Side-Chain Substitutions in an Antibody Fv Directed at a DUF1330 Protein

A largely helical protein surface poses a particular chemical problem. Most of its backbone groups are already paired with one another, so a binder must work mainly with the side chains and the spaces between them, covering nonpolar groups without leaving polar ones stranded away from water. The surface in this case belonged to a DUF1330 domain-containing protein from Alphaproteobacteria, and the binder was an antibody Fv.

Target sequence: MAKGYMVVHLNVTDPEQFERYREKVPATIAKYGGRYLVRGGAMETMEGDELPPRTVMLEFDSVEQAKAWYTSPEYQEIIGLRLGASTGQAQIVEGID

Starting design: VH: QVQLVQSGAEVKKPGSSVKVSCKASGGSIKYLLISWVRQAPGQGLEWMGWIFPLQGKTNYAQKFQGRVIITADESSNTAYMELNSLKSEDTAVYYCAKGAYLFSFNSGQVIILYFYIWGQGTMVTVSS VL: DIVLTQTPLSLPVSLGDQASISCRSSQSLLKIGNKVLLHWYLQKPGQSPKLLIYKASYRFSGVPDRFSGSGSGTDFTLKISRVEAEDLGVYFCSQSSDDSPLTFGAGTKLELK

All structures and outcomes were computed from predicted complexes and their interfaces, and none was measured. HC and LC mark the binder's heavy and light chains, which are numbered sequentially rather than by an antibody convention. Residues without either mark belong to the target. Each mutant was built on, and compared with, the best design at that point, called the template.

1. The first mutant changed Y to L at position 31 of the HC, in CDR-H1. The tyrosine had hydrogen-bonded to Q17 and lain against Q17, G80 and G84. The mutant's predicted binding outperformed that of the starting design, and it became the template. Leucine gave up Q17 and G84 but rested on G80 and L81. Glycine leaves an open patch on a helix, and a nonpolar side chain that covered this patch and met the neighboring leucine was apparently worth more than the lost hydrogen bond.

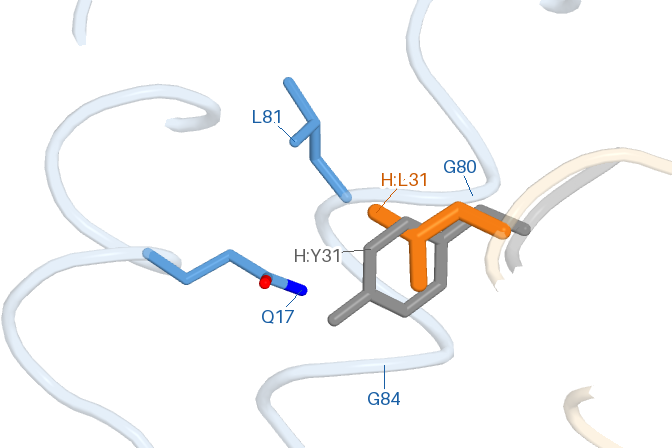
Y to L at HC position 31 beside Q17, G80, L81 and G84, with the old side chain in gray, the new one in orange and target residues in blue. Only one of the repeated predictions is pictured each time, with dashes for its possible hydrogen bonds; the text follows the consensus of the predictions, so the two can differ.

2. The substitution was K to Y at position 98 of the HC, in CDR-H3, where the lysine formed a salt bridge with E77. In silico, affinity declined sharply relative to the template, which was retained. The mutant could not be placed reliably on the target. Tyrosine has no positive charge to offer a carboxylate, and its rigid ring may also have fitted poorly where a flexible chain had been.

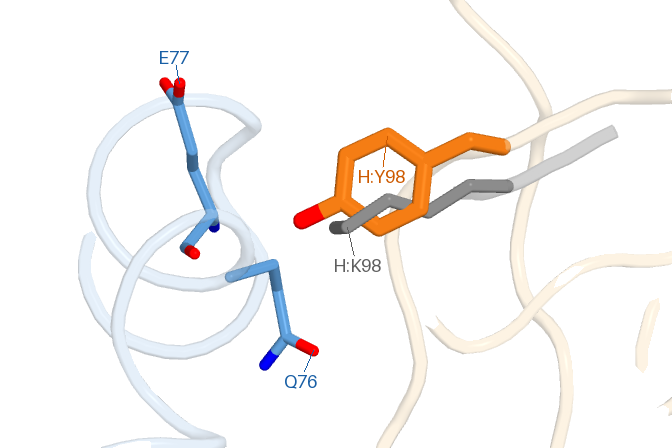
K to Y at HC position 98, with target residues Q76 and E77.

3. This mutant changed L to A at position 31 of the HC, where leucine touched G80 and L81. Relative to the template, alanine made the predicted interaction much weaker, and it was discarded. No dependable model of the complex emerged. A methyl group was probably too short to cover the surface that leucine had reached.

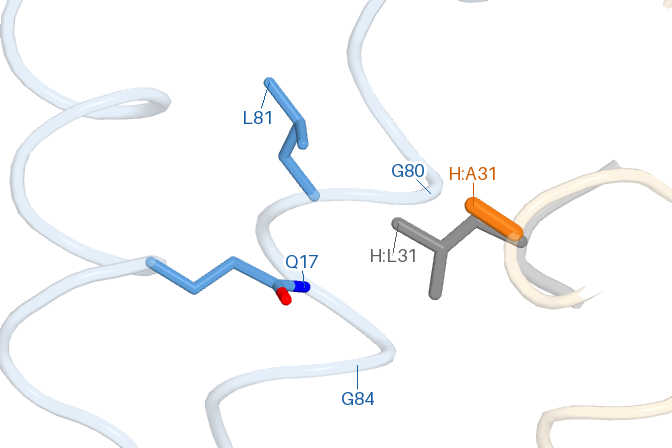
L to A at HC position 31, with target residues Q17, G80, L81 and G84.

4. The same leucine, lying on G80 and L81, was changed from L to T at position 31 of the HC. With threonine in place, binding was predicted to be reduced, so leucine stayed. Threonine still touched G80 but no longer L81, as might be expected of a shorter, more polar side chain. A backbone hydrogen bond appeared elsewhere, between LC G33 and K67, but evidently did not make up the loss.

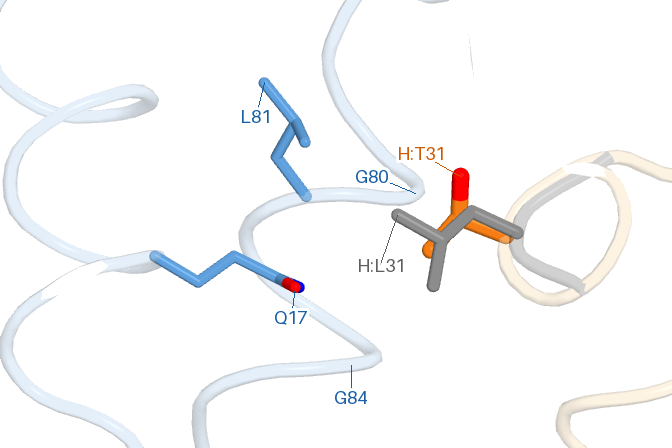
L to T at HC position 31, with target residues Q17, G80, L81 and G84.

5. The substitution was A to S at position 100 of the HC, a CDR-H3 residue that sat against Q76. According to the prediction, serine made the binder far worse at holding the target, and the template was unchanged. The mutant's binding geometry was uncertain, so the cause could only be inferred. The added hydroxyl may have been crowded, or shielded from water without a partner.

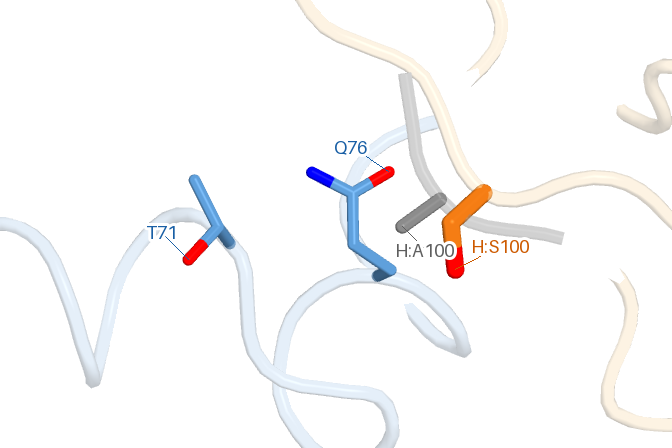
A to S at HC position 100, with target residues T71 and Q76.

6. This mutant combined L to I at position 31 with Y to T at position 116, both in the HC. The leucine touched G80 and L81, while the CDR-H3 tyrosine lay on P73 and hydrogen-bonded to the side chain and backbone of E77. The mutant's modelled binding fell short of the template's, and neither substitution was kept. Isoleucine preserved the contacts with G80 and L81, but threonine made no lasting contact. The backbone hydrogen bond from HC V2 to E77 and the packing of LC Y58 on A68 also disappeared. Loss of the tyrosine was the likelier cause, although the paired substitutions could not be separated.

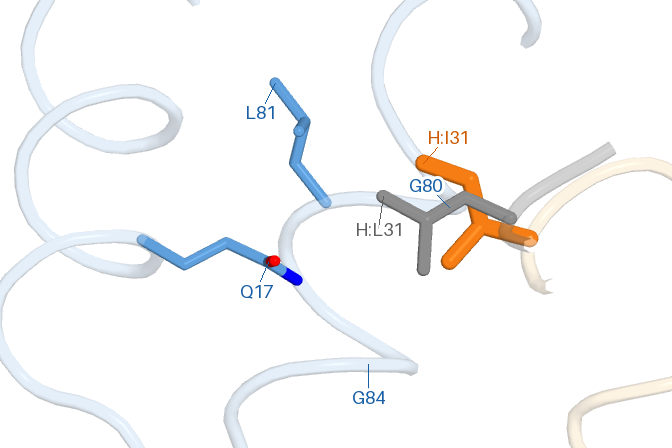
L to I at HC position 31, with target residues Q17, G80, L81 and G84.

7. The substitution was K to L at position 35 of the LC, in CDR-L1, where the lysine had no persistent contact with the target. In silico, affinity improved, and the mutant became the template. Leucine settled against T71, as did LC K55, and the backbone of LC G33 hydrogen-bonded to K67, while LC Y54 lost its hydrogen bond to Y32. A nonpolar side chain could cover the methyl group of T71, and removing a positive charge in the vicinity of K67 may have helped the loop approach.

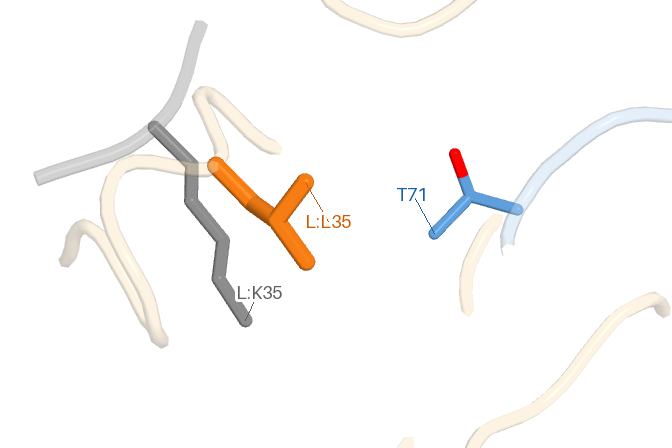
K to L at LC position 35, with target residue T71.

8. This mutant paired L to I at position 31 of the HC with Y to I at position 54 of the LC. The leucine lay on G80 and L81, and the framework tyrosine on P73. Relative to the template, the pair made the computed interaction much weaker, and both were dropped. The complex could not be modelled with confidence. Aromatic rings stack well on proline, so losing the tyrosine was a plausible cause, but neither substitution was tested alone.

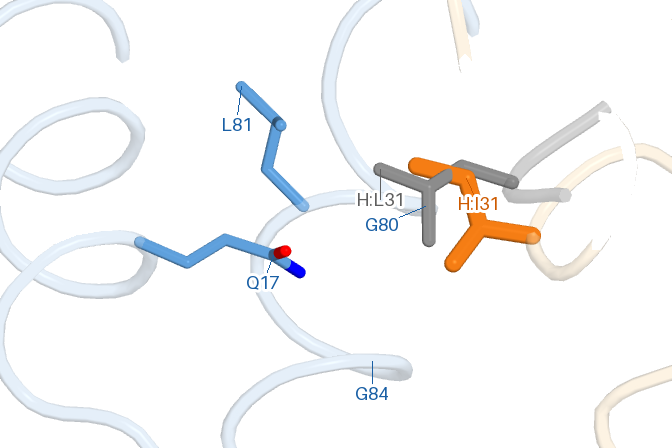
L to I at HC position 31, with target residues Q17, G80, L81 and G84.

9. The substitutions were G to I at position 33 and L to M at position 37 of the LC, both in CDR-L1. The glycine hydrogen-bonded to K67 through its backbone, and the leucine had no regular contact with the target. With both applied, predicted binding was enhanced, and this mutant became the template. Isoleucine kept the backbone bond, and methionine made no steady contact either. The contacts therefore did not explain the gain. The loop may have been better supported, but neither substitution could be credited individually.

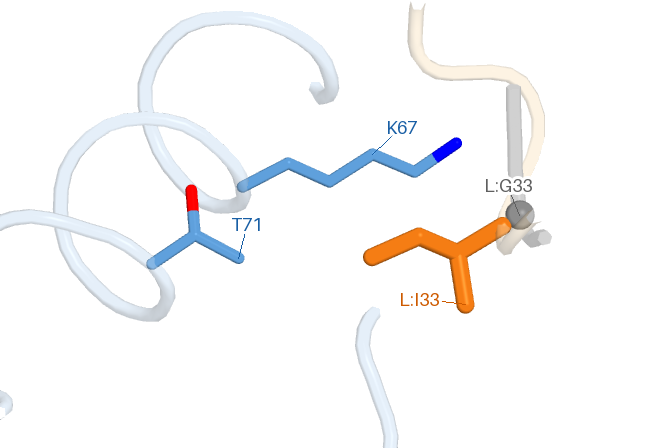
G to I at LC position 33, with target residues K67 and T71.

10. This mutant changed A to T at position 100 of the HC, where alanine touched Q76. According to the prediction, it was much worse at holding the target, and alanine was retained. Threonine still touched Q76, and LC Y54 regained its bond to Y32. However, HC K98 lost its salt bridge with E77, and HC Y116 lost both its packing on P73 and its bond to the E77 backbone. Together with the serine result, this suggested a tight space in which a larger, hydroxyl-bearing residue displaced its neighbors.

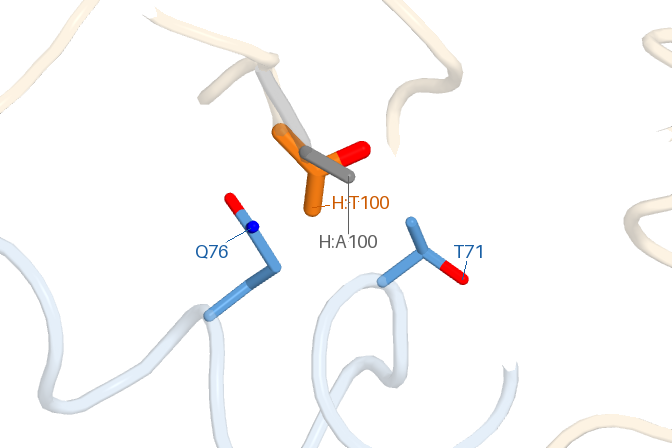
A to T at HC position 100, with target residues T71 and Q76.

11. The substitution was S to A at position 28 of the HC, a CDR-H1 residue with no sustained target contact. The mutant's predicted binding paralleled that of the template, which remained in place. Alanine did not engage the target either, so the hydroxyl presumably contributed little to the interface.

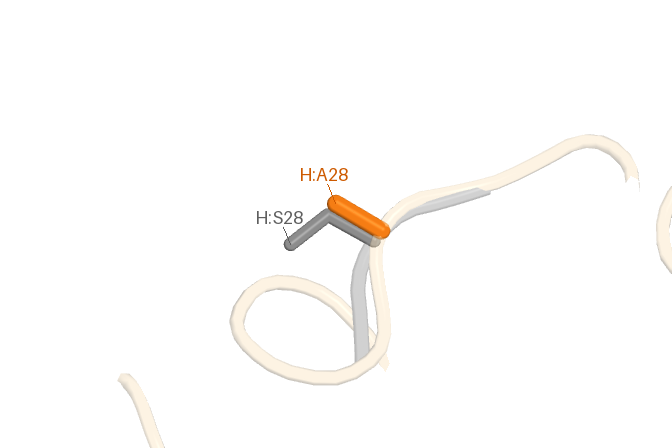
S to A at HC position 28, with no target residue near enough to be drawn.

12. This mutant changed Y to T at position 114 of the HC, in CDR-H3. The tyrosine lay against P73 and hydrogen-bonded to the backbone of T71. In silico, affinity dropped steeply, and the substitution was rejected. No trustworthy bound structure was obtained. Threonine also carries a hydroxyl, but it probably could neither reach as far nor cover the proline.

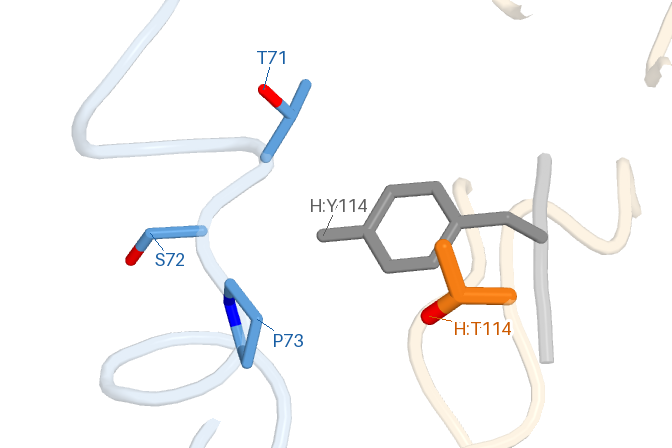
Y to T at HC position 114, with target residues T71, S72 and P73.

13. The substitutions were F to I at position 52 of the HC, in CDR-H2, and I to Y at position 33 of the LC. The phenylalanine only grazed L83, and the isoleucine bonded to K67 through its backbone. Relative to the template, the pair made the modelled interaction weaker, and it was not carried forward. The backbone bond survived, but HC I52 had no stable contact with the target. HC Y101 also lost its contact with I79, and HC Y116 with P73. The phenylalanine may have buttressed CDR-H3, although the new tyrosine could equally have shifted the fit.

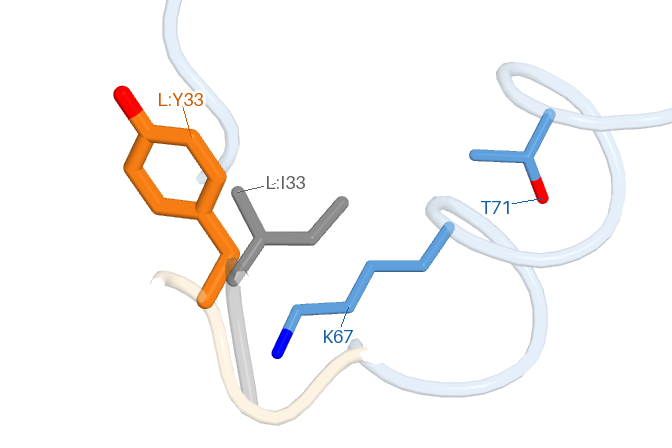
I to Y at LC position 33, with target residues K67 and T71.

14. This mutant combined L to K at position 102 of the HC with N to T at position 34 of the LC. The CDR-H3 leucine rested on Y70, whereas the CDR-L1 asparagine merely brushed K67. With both applied, binding was predicted to be greatly reduced, and the template stood. The mutant's position on the target was left in doubt. Placing a charge at a nonpolar contact seemed the more probable cause, but the threonine could not be excluded.

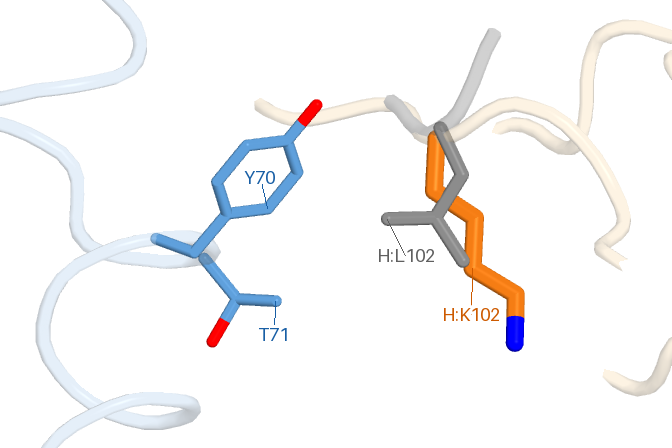
L to K at HC position 102, with the mutant laid onto the template's pose beside target residues Y70 and T71.

15. The substitution was Y to L at position 101 of the HC, in CDR-H3. The tyrosine packed against I79 and L83, and its backbone hydrogen-bonded to Q76. According to the prediction, leucine made the binder worse at holding the target, so tyrosine was kept. The backbone bond remained, but the side-chain packing was gone. HC K98 traded its salt bridge with E77 for a hydrogen bond to the Q76 backbone, and LC L35 picked up T71, a contact not steady in this template. Nonpolar character alone was apparently insufficient without the ring's length and breadth.

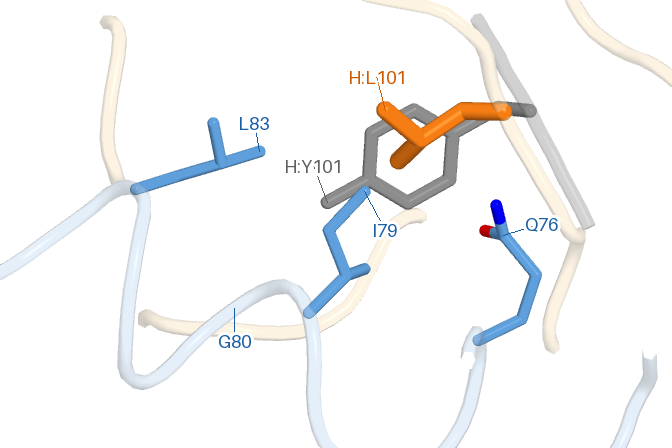
Y to L at HC position 101, with target residues Q76, I79, G80 and L83.

16. This mutant changed L to P at position 31 of the HC, where leucine covered G80 and L81. Its computed binding was far below the template's, and it was set aside. Proline touched only G80, while HC Y101 came away from I79 and HC Y116 from P73. Like threonine, proline missed L81, and its constrained backbone may additionally have distorted the loop.

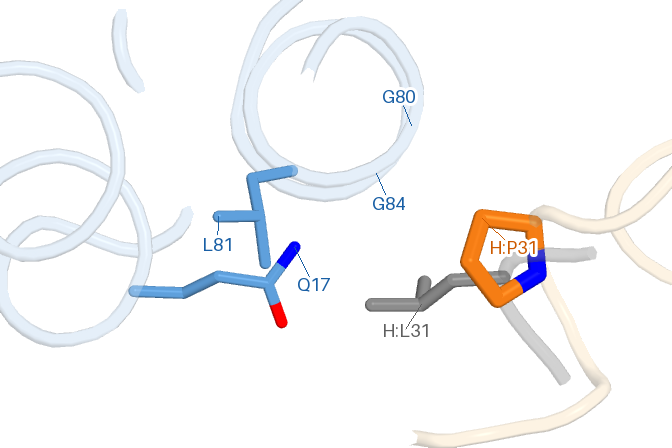
L to P at HC position 31, with target residues Q17, G80, L81 and G84.

17. The substitution was Y to S at position 114 of the HC, where tyrosine engaged P73 and the T71 backbone. In silico, affinity declined greatly, and the template was retained. As with threonine, no convincing complex was found, which again suggested that a hydroxyl on a short side chain could not replace the phenol.

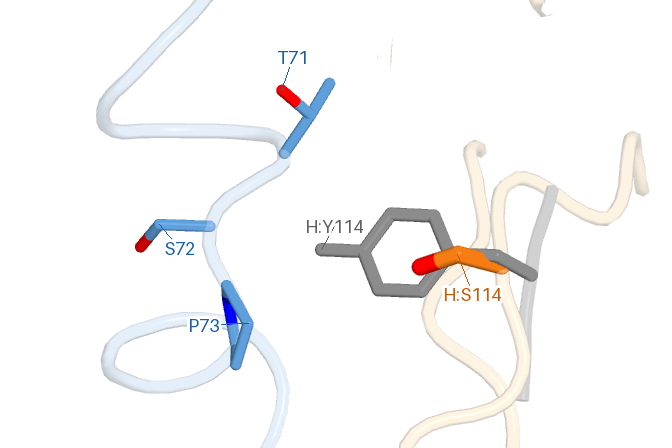
Y to S at HC position 114, with target residues T71, S72 and P73.

18. The same tyrosine, bonded to the T71 backbone and lying on P73, was changed from Y to N at position 114 of the HC. Relative to the template, asparagine made the predicted interaction much weaker, and it was not kept. It formed no lasting target contact, HC K98 lost its salt bridge with E77, and LC K55 no longer packed against T71. Every small polar replacement at this position thus pointed to the importance of the ring and its reach.

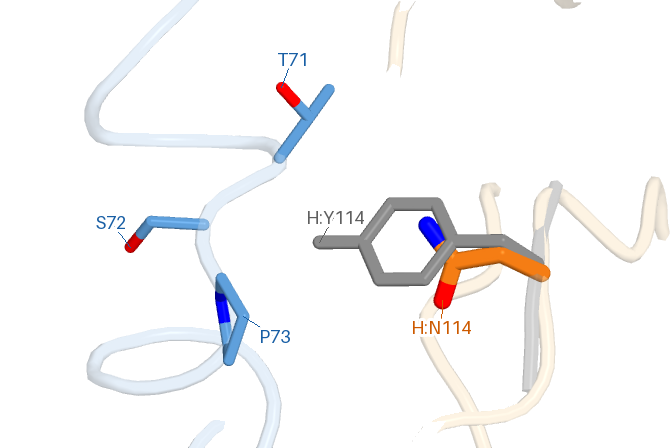
Y to N at HC position 114, with target residues T71, S72 and P73.

The best design overall was mutant 9. It carried Y to L at position 31 of the HC and, in the LC, G to I at position 33, K to L at position 35 and L to M at position 37. Its predicted binding was far better than that of the starting design, and its interface was modelled with confidence.

Final design: VH: QVQLVQSGAEVKKPGSSVKVSCKASGGSIKLLLISWVRQAPGQGLEWMGWIFPLQGKTNYAQKFQGRVIITADESSNTAYMELNSLKSEDTAVYYCAKGAYLFSFNSGQVIILYFYIWGQGTMVTVSS VL: DIVLTQTPLSLPVSLGDQASISCRSSQSLLKIINLVMLHWYLQKPGQSPKLLIYKASYRFSGVPDRFSGSGSGTDFTLKISRVEAEDLGVYFCSQSSDDSPLTFGAGTKLELK

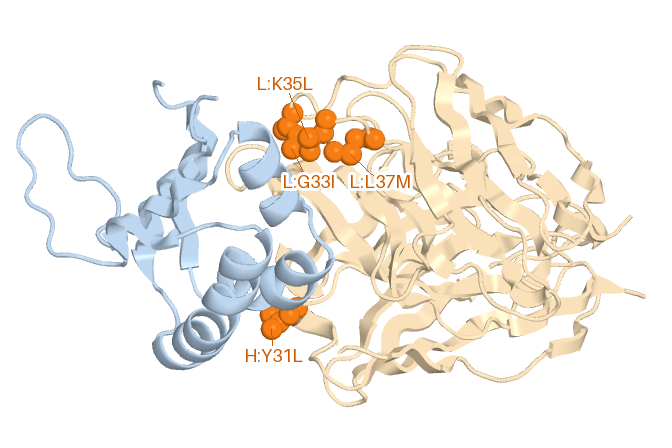
The final complex, with the target in pale blue, the binder in pale orange and the side chains that differ from the start as orange spheres.

The predictions favored a binder that covered the mostly helical stretch from K67 to G84 with nonpolar and aromatic side chains, anchored by polar bonds at E77 and along the backbone. CDR-H3 carried much of this interface. It was best served by lysine at HC 98 opposite E77, a small alanine at HC 100 against Q76, tyrosine at HC 101 over I79 and L83, and tyrosine at HC 114 between P73 and the T71 backbone. Outside that loop, leucine was preferred at HC 31, on G80 and L81, and over lysine at LC 35, where it lay against T71 or, in the final model, K67.

Support for HC Y116, HC L102, HC F52 and LC Y54, and for LC I33 and M37, came only from paired substitutions and was less certain. HC L54, F103 and F105 also covered L83 but were never varied. The predictions argued against shortening the side chain or introducing proline at HC 31, adding a hydroxyl or bulk at HC 100, replacing the lysine opposite E77 with a neutral ring, and exchanging the CDR-H3 tyrosines for smaller residues.